Mutating a minibinder against an archaeal Nmd3 domain

The target is the Nmd3 N-terminal domain-containing protein from Archaeoglobus.

Target sequence: MKANSVKHPAIIQLRGEVGDRVEEVLKIVEKTCSDFEVENDDGVNIYVSDVNEARKVISKIKRVARVSVKMSTKYAGLRRGRVRTLFVYCVRFGYDN

Starting binder sequence: MLEELEEELERIMRRLEEGEISALEAAARMVRILRREDEEDARRLLRLFLRLLKEESKSGKISRRLRRKVISILIVLLQLQFEYRRRRRRRRQ

This is the structural model for those sequences.
Amino acid sequence: MKANSVKHPAIIQLRGEVGDRVEEVLKIVEKTCSDFEVENDDGVNIYVSDVNEARKVISKIKRVARVSVKMSTKYAGLRRGRVRTLFVYCVRFGYDN
Amino acid sequence: MLEELEEELERIMRRLEEGEISALEAAARMVRILRREDEEDARRLLRLFLRLLKEESKSGKISRRLRRKVISILIVLLQLQFEYRRRRRRRRQ
């Protein structure tokens, strides 16, 4: 087991006119990701255990919906002198998509 | 009627245990059941569902990870259903 690793280093945020597409996105996540957690905190957040899997989810979402994607980083804490970073992908669904 | 719905919850649990349905499918089916019931019956069914998940997890029939996944998805879907209803009421002015 890797000591001090971030369990869910990638966060996919569903924003904008998501509507009924949440279930469709979660289907993609279930098929693509080995481990994830979800919450709704003023928008749906999906915590994914592998950044590459998160990028694959986003790619699949783009195939089925018109979205804009903005990546940012977020400080996740300090462990033994190392900065831990979360990769945040804000996926914004457009109107009439 | 309620007794039949309790049997449906047990069927959902068996299918989840056997891998026949996913966490999302289990949560989505539960949401559809709760939506059709009045508040008192929905609460009772929700309690039963959560209890079954806990018992299945303790006995090792489903993993803790699977249980947490079902619950997290269920909560999200229920929250979104509530938010959707609020927004529709405001738009009907």
């Amino acid at each position: 087991m890797k000591a001090n690793s971030v369990k869910h280093p990638a966060i996919i945020q569903l924003r904008g006119e998501v509507g009924d597409r949440v279930e469709e996105v979660l289907k993609i996540v279930e098929k693509t990701c080995s481990d994830f957690e979800v919450e709704n905190d003023d928008g749906v957040n999906i915590y994914v255990s592998d950044v590459n899997e998160a990028r694959k989810v986003i790619s699949k979402i783009k195939r089925v919906a018109r979205v804009s994607v903005k990546m940012s980083t977020k400080y996740a804490g300090l462990r033994r002198g190392r900065v831990r970073t979360l990769f945040v992908y804000c996926v914004r669904f457009g109107y009439d998509n | 009627m309620l007794e039949e719905l309790e049997e449906e919850l047990e069927r959902i649990m068996r299918r989840l245990e056997e891998g026949e349905i996913s966490a999302l499918e289990a949560a989505a089916r539960m949401v559809r059941i709760l939506r059709r019931e009045d508040e008192e019956d929905a609460r009772r069914l929700l309690r039963l569902f959560l209890r079954l998940l806990k018992e299945e997890s303790k006995s090792g029939k489903i993993s803790r990870r699977l249980r947490r996944k079902v619950i997290s998805i269920l909560i999200v879907l229920l929250q979104l259903q509530f938010e959707y209803r609020r927004r529709r009421r405001r738009r009907r002015q």

All structures and effects described here are model predictions, untested by experiment.

Problem: The starting binder is the current lead. What does mutating its Ala23 to Lys and Ile73 to Asn do to affinity for the target?

Solution: It sharply lowers predicted affinity, and the mutant cannot be placed reliably on the target. In the lead, Ala23 on helix 2 only grazes target Glu30, while Ile73 on helix 4 rests against target Phe36 and Val38. Polar Asn probably covers that hydrophobic patch poorly, though either mutation could be responsible.

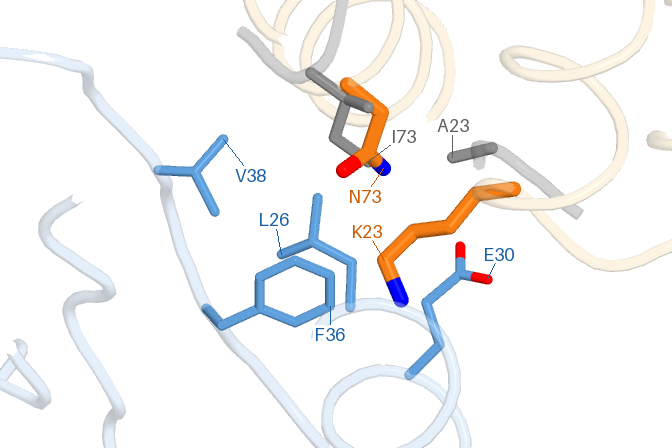
Ile73 to Asn and Ala23 to Lys, overlaid on the lead's pose near target Glu30, Phe36 and Val38, with old side chains gray, new ones orange and target residues blue. These views use one predicted model apiece and draw its polar contacts as dashes; the text goes by what most predictions agree on, which may be fewer bonds.

Problem: True or false: with binder Lys69 to Phe and Val76 to Leu, the mutant binds about as well as the current lead.

Solution: False; it is predicted to bind far worse, with no dependable binding mode. Both positions are on helix 4, where Lys69 lies against target Phe36 and Val76 against the strand residues Val38, Glu39 and Asn40. Leu is hydrophobic like Val, but may be too long to sit against that strand.

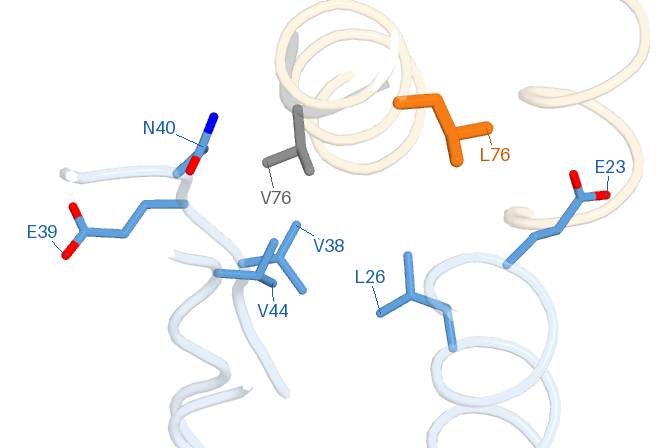
Val76 to Leu, overlaid on the lead's pose near target Val38, Glu39, Asn40 and Val44.

Problem: After Arg65 to His and Ile73 to Trp, does the binder hold the target more or less avidly?

Solution: Much less avidly, the model suggests, and its placement becomes uncertain. In the lead, Arg65 on helix 4 forms a salt bridge with target Asp35, which the shorter, mostly neutral His is unlikely to keep. Trp may be too bulky for Ile73's place beside target Phe36 and Val38, so hydrophobicity alone may not suffice there.

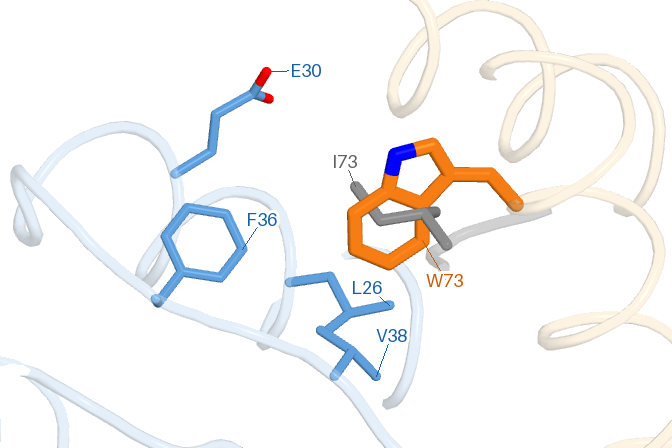
Ile73 to Trp, with target Leu26, Glu30, Phe36 and Val38.

Problem: Do binder Ser22 to Arg and Ala23 to Tyr weaken the interaction?

Solution: Yes, the predicted interaction is far weaker, and no convincing complex forms. Ser22, in the loop before helix 2, donates a hydrogen bond to target Glu30, which Ala23 also brushes. Arg offers a complementary charge, but large side chains could crowd a spot where small ones allow a close approach.

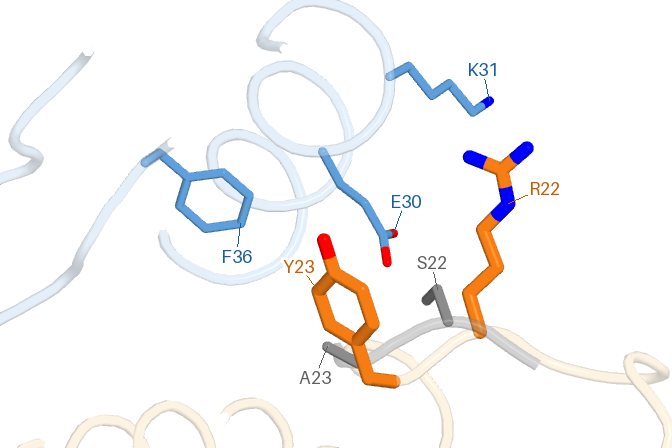
Ser22 to Arg and Ala23 to Tyr, with target Glu30, Lys31 and Phe36.

Problem: Compared with the current lead, how does a binder with Lys69 to Leu, Val76 to Phe and Leu80 to Phe bind?

Solution: Far more weakly, by prediction, and without a settled position. In the lead, Lys69 meets target Phe36, Val76 meets the target strand, and Leu80 touches target Val22 and Val44. Aromatic rings at 76 and 80, a helical turn apart, may prop helix 4 away from the surface.

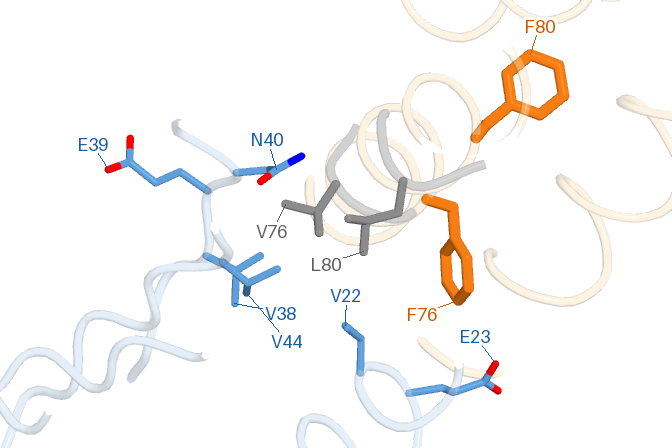
Val76 to Phe and Leu80 to Phe, overlaid on the lead's pose near target Val22, Val38, Asn40 and Val44.

Problem: What is the expected outcome of binder Ala28 to Arg, Arg65 to Lys and Val76 to Arg?

Solution: Binding is likely to be severely impaired relative to the current lead, and the model finds no trustworthy arrangement. Ala28 on helix 2 only skims target Glu23, and Lys preserves the charge Arg65 offers target Asp35. The likeliest trouble is a long, charged Arg in Val76's compact site against target Val38, although it is not tested alone.

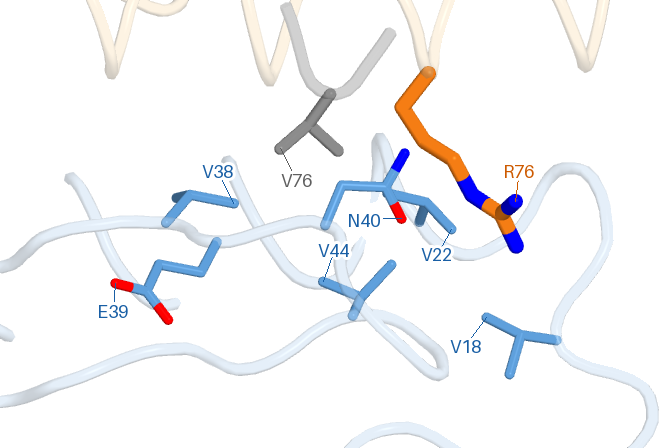
Val76 to Arg, with target Val22, Val38, Glu39, Asn40 and Val44.

Problem: What do binder Leu24 to His and Leu80 to Arg do to affinity?

Solution: They greatly lower computed affinity, leaving the binding mode unresolved. Leu24 on helix 2 nestles among Glu23, Leu26, Lys27 and Glu30 of the target helix, and its backbone hydrogen-bonds to that Glu30. His is flatter and more polar, and probably fits this site less well. Arg80 would meanwhile bring a charge to nonpolar target Val22 and Val44.

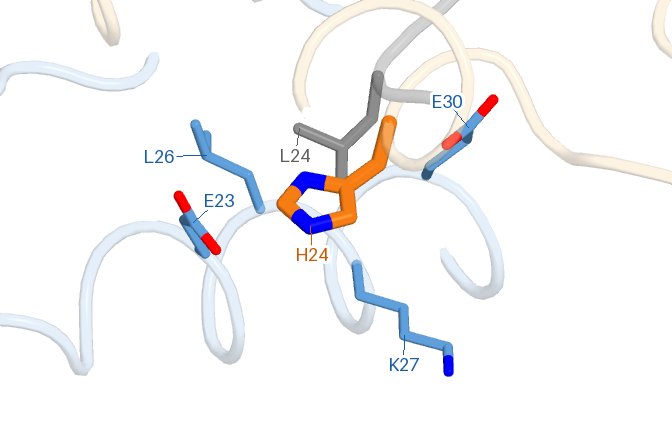
Leu24 to His, with target Glu23, Leu26, Lys27 and Glu30.

Problem: True or false: binder Ala23 to Gly, Ile73 to Arg and Val76 to Ile leave binding about equal to the current lead's.

Solution: False; modelled binding is much worse, and the mutant has no clear footing. Gly could loosen the start of helix 2 near target Glu30, Arg replaces a hydrophobic contact with target Phe36 and Val38, and Ile adds bulk against the target strand. Any of these could contribute.

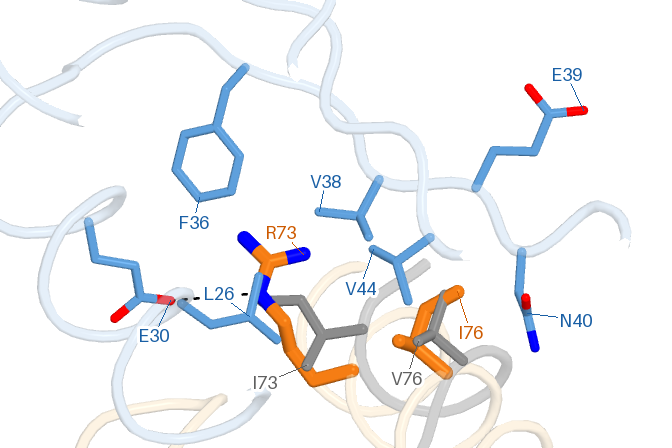
Val76 to Ile and Ile73 to Arg, with target Phe36, Val38, Glu39 and Asn40.

Problem: After Ala28 to Ile and Tyr84 to Arg, does the binder hold the target more or less avidly?

Solution: More avidly, the model predicts, and this mutant becomes the current lead. Ile28 settles against target Glu23, which Ala hardly reached. On helix 4, Tyr84 has no lasting contact, whereas Arg84 lies along target Asp20 and forms a salt bridge with it.

Elsewhere, binder Lys69 gains a hydrogen bond to the backbone of target Phe36, Leu24 loses its backbone bond to target Glu30, and Arg32 comes near the like-charged target Lys27. The added packing and charge pairing plausibly outweigh these costs, but the credit cannot be divided between the mutations.

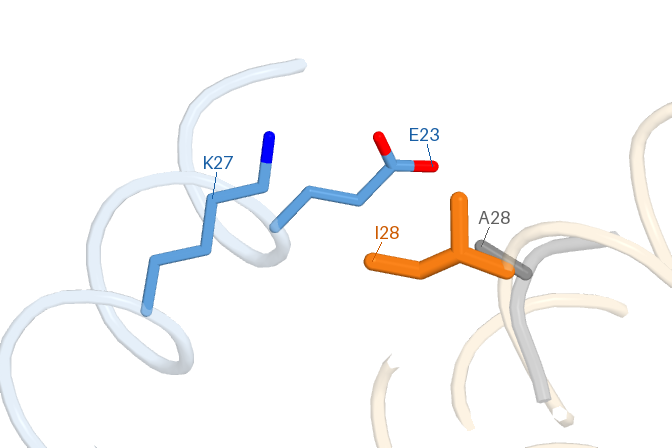
Ala28 to Ile, with target Glu23 and Lys27.

Problem: Do binder Leu24 to Phe, Ser72 to Ile and Leu77 to Thr weaken the interaction?

Solution: Yes, drastically in the prediction, with no reliable docking. Phe may be the wrong shape for Leu24's site among target Leu26, Lys27 and Glu30. On helix 4, Ser72 only grazes target Val38, and Leu77 target Val22 and Glu23. Their beta-branched replacements are less suited to a helix and might disturb it.

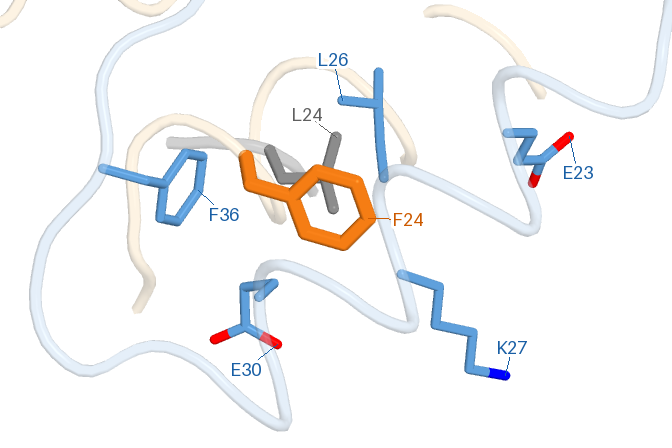
Leu24 to Phe, with target Leu26, Lys27, Glu30 and Phe36.

Problem: Compared with the current lead, how does a binder with Ser22 to Asp, Leu24 to Met and Leu77 to Phe bind?

Solution: It is expected to bind far more weakly, and its position is in doubt. Asp would put a negative charge where Ser22 hydrogen-bonds to target Glu30, inviting repulsion. Met trades Leu24's branched shape for a flexible chain against the target helix, and Phe77 adds bulk near target Val22 and Glu23.

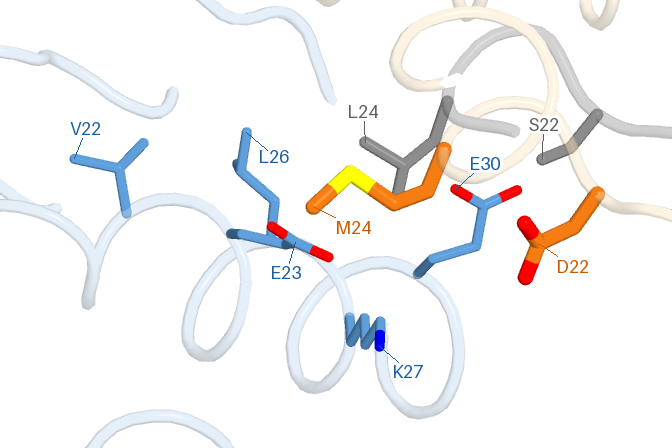
Leu24 to Met and Ser22 to Asp, with target Leu26, Lys27 and Glu30.

Problem: What is the expected outcome of binder Arg68 to Trp and Leu77 to Gly?

Solution: Binding is likely much poorer than the current lead's, with no credible complex. The contacts explain little, since Arg68 on helix 4 has no stable partner and Leu77 only brushes target Val22 and Glu23. Leu77 may instead support the binder's own structure, which helix-destabilizing Gly would do poorly.

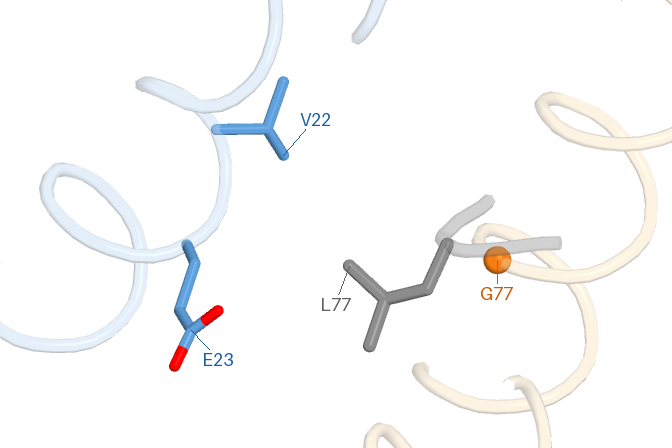
Leu77 to Gly, with target Val22 and Glu23.

Problem: What do binder Val76 to Trp and Arg84 to Tyr do to affinity?

Solution: They lower predicted affinity steeply, and the mutant finds no consistent placement. Tyr cannot keep Arg84's salt bridge to target Asp20. The starting binder docks with Tyr84, however, so the bulk of Trp, where Val76 meets target Glu39 and Asn40, probably matters too.

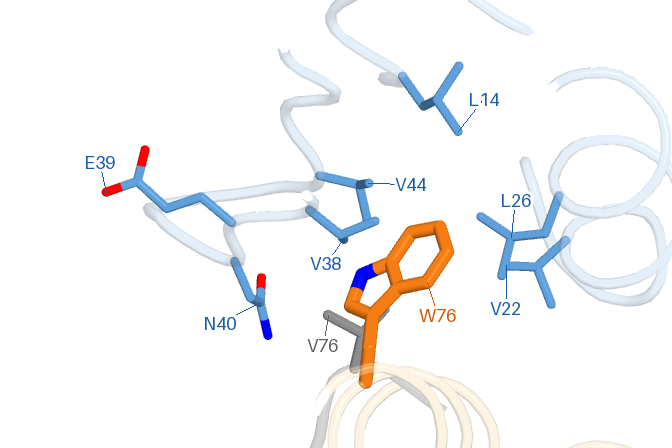
Val76 to Trp, with target Val22, Val38, Glu39, Asn40 and Val44.

Problem: True or false: with binder Ser22 to Gln, Arg84 to Glu and Arg88 to Asn, binding roughly matches the current lead's.

Solution: False; computed binding is far worse. Gln22 touches target Glu30 but lacks Ser's hydrogen bond. Glu84 replaces the salt bridge to target Asp20 with a meeting of like charges, and binder Lys69 loses its bond to the backbone of target Phe36. Position 88 on helix 4 has no steady partner before or after, so the changes at 22 and 84 are the likelier causes.

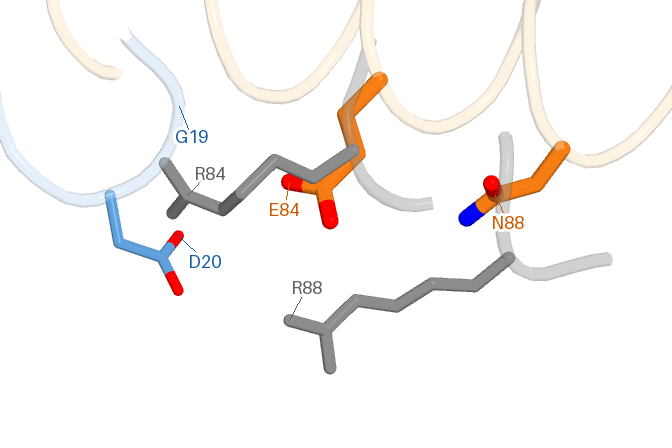
Arg84 to Glu and Arg88 to Asn, with target Gly19 and Asp20.

Problem: After Ile73 to Thr and Val76 to Ile, does the binder hold the target more or less avidly?

Solution: Far less avidly, according to the model, which cannot place it with confidence. Both mutations keep a beta-branched shape. Yet Thr offers less hydrophobic surface to target Phe36 and Val38, and Ile adds a carbon beside target Glu39 and Asn40. This face of helix 4 appears to demand a close fit.

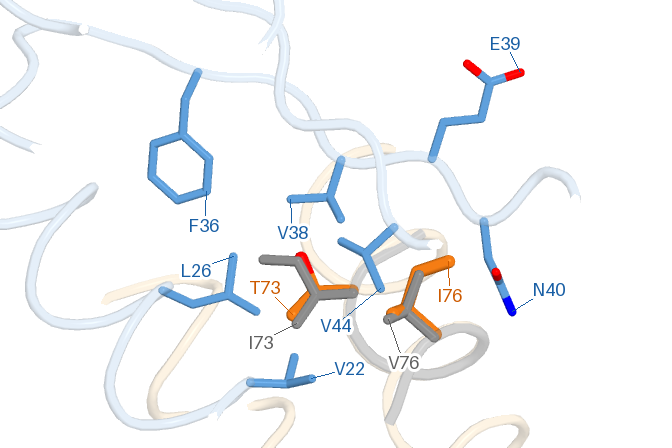
Val76 to Ile and Ile73 to Thr, with target Phe36, Val38, Glu39 and Asn40.

Problem: Do binder Ser22 to His and Gln79 to Lys weaken the interaction?

Solution: Yes, the modelled interaction weakens greatly and loses any definite geometry. In the lead, Ser22 hydrogen-bonds to target Glu30, and Gln79 on helix 4 to target Asn40. Lys changes the reach and charge at 79, while His, like the other replacements for Ser22, may fail to reproduce the small hydroxyl's fit.

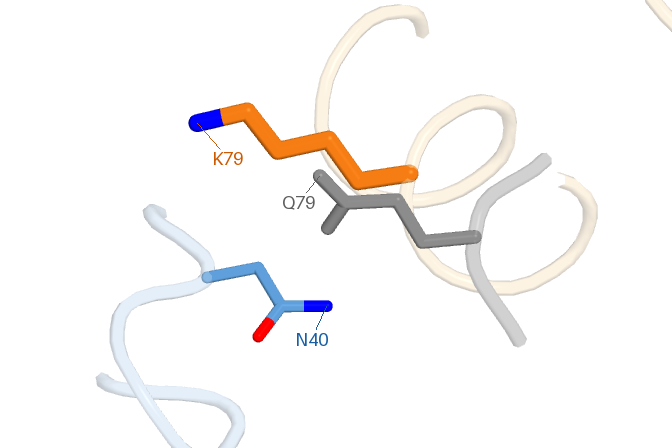
Gln79 to Lys, with target Asn40.

Problem: Compared with the current lead, how does a binder with Arg65 to Glu, Arg68 to Glu and Arg88 to Ala bind?

Solution: About equally well, by prediction, so the lead stays. Glu65 gives up Arg's salt bridges to target Asp35 and Glu37, and binder Ile73 loses touch with target Val38. Positions 68 and 88 have no regular contact either way. Those salt bridges seem dispensable, perhaps because they lie at the interface's edge, where water competes for the charges.

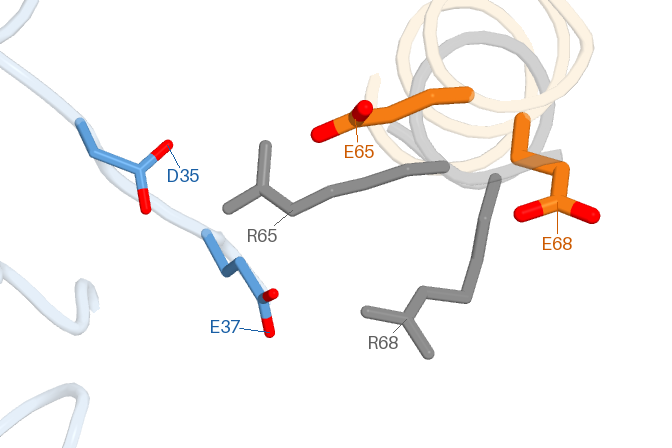
Arg65 to Glu and Arg68 to Glu, with target Asp35 and Glu37.

Problem: What is the expected outcome of binder Ile75 to Gln, Leu80 to Ala and Arg86 to Glu?

Solution: Binding is likely to be greatly improved, and this mutant becomes the current lead. All the mutations are on helix 4, where positions 75 and 86 make no lasting target contact before or after. Ala80 still touches target Val22, binder Val76 now reaches target Val44, and Gln79 loses its hydrogen bond to target Asn40. The smaller Ala may let the helix settle closer, consistent with the poor showing of mutants carrying Phe or Arg there. Gln75 and Glu86 could also help through the binder's fold or charge.

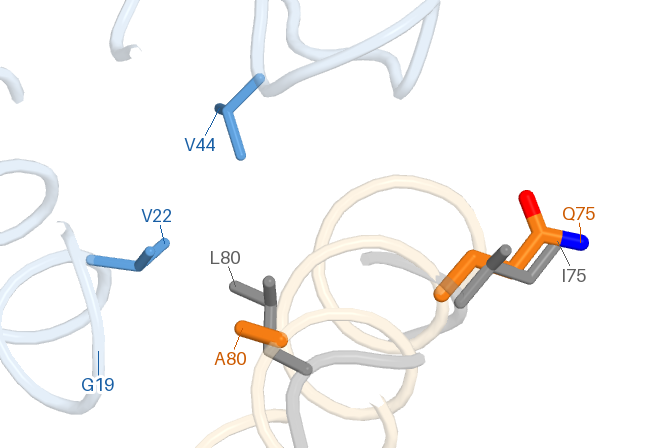
Leu80 to Ala and Ile75 to Gln, with target Gly19, Val22 and Val44.

This lead is the best design overall, with a confidently modelled interface and predicted binding far better than the start's. It carries Ala28 to Ile, Ile75 to Gln, Leu80 to Ala, Tyr84 to Arg and Arg86 to Glu.

Final binder sequence: MLEELEEELERIMRRLEEGEISALEAAIRMVRILRREDEEDARRLLRLFLRLLKEESKSGKISRRLRRKVISILQVLLQAQFERRERRRRRRQ

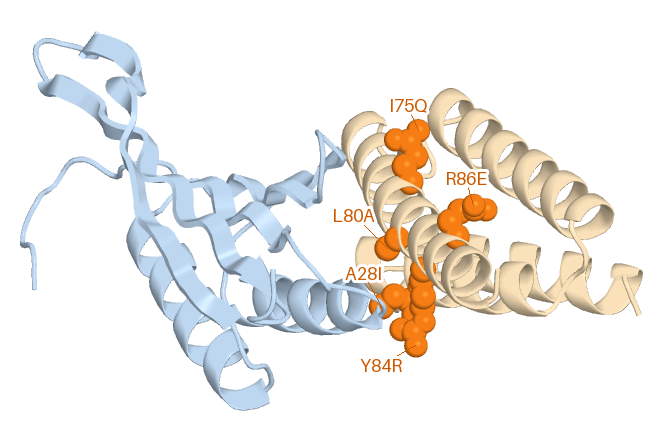
The final complex, with the target pale blue, the binder pale orange and side chains that differ from the start as orange spheres.

The predictions favor compact hydrophobic side chains along binder helix 4: Ile73 against target Phe36 and Val38, Val76 against the target strands at Val38 to Asn40 and Val44, and Ala80 against target Val22. Along the target helix, they favor binder Ser22 bonded to Glu30, Leu24 beside Leu26 and Lys27, and Ile28 and Leu77 against Glu23.

Around this core, the favored design pairs positive binder residues with acidic target ones: Arg84 with Asp20, Arg87 with Glu17, Lys69 with Asp35 and Arg32 with Glu23. Binder Lys69 also rests on target Phe36, and Gln79 on target Asn40. Positive charge at binder positions 65, 68 and 88 appears optional.

Since every mutant combines mutations, advice on single positions remains an inference. With that caution, the predictions argue against anything larger than Val at binder position 76, polar or oversized residues at 73, bulk at 80, negative charge at 84, and replacing Ser22, Leu24 or Leu77.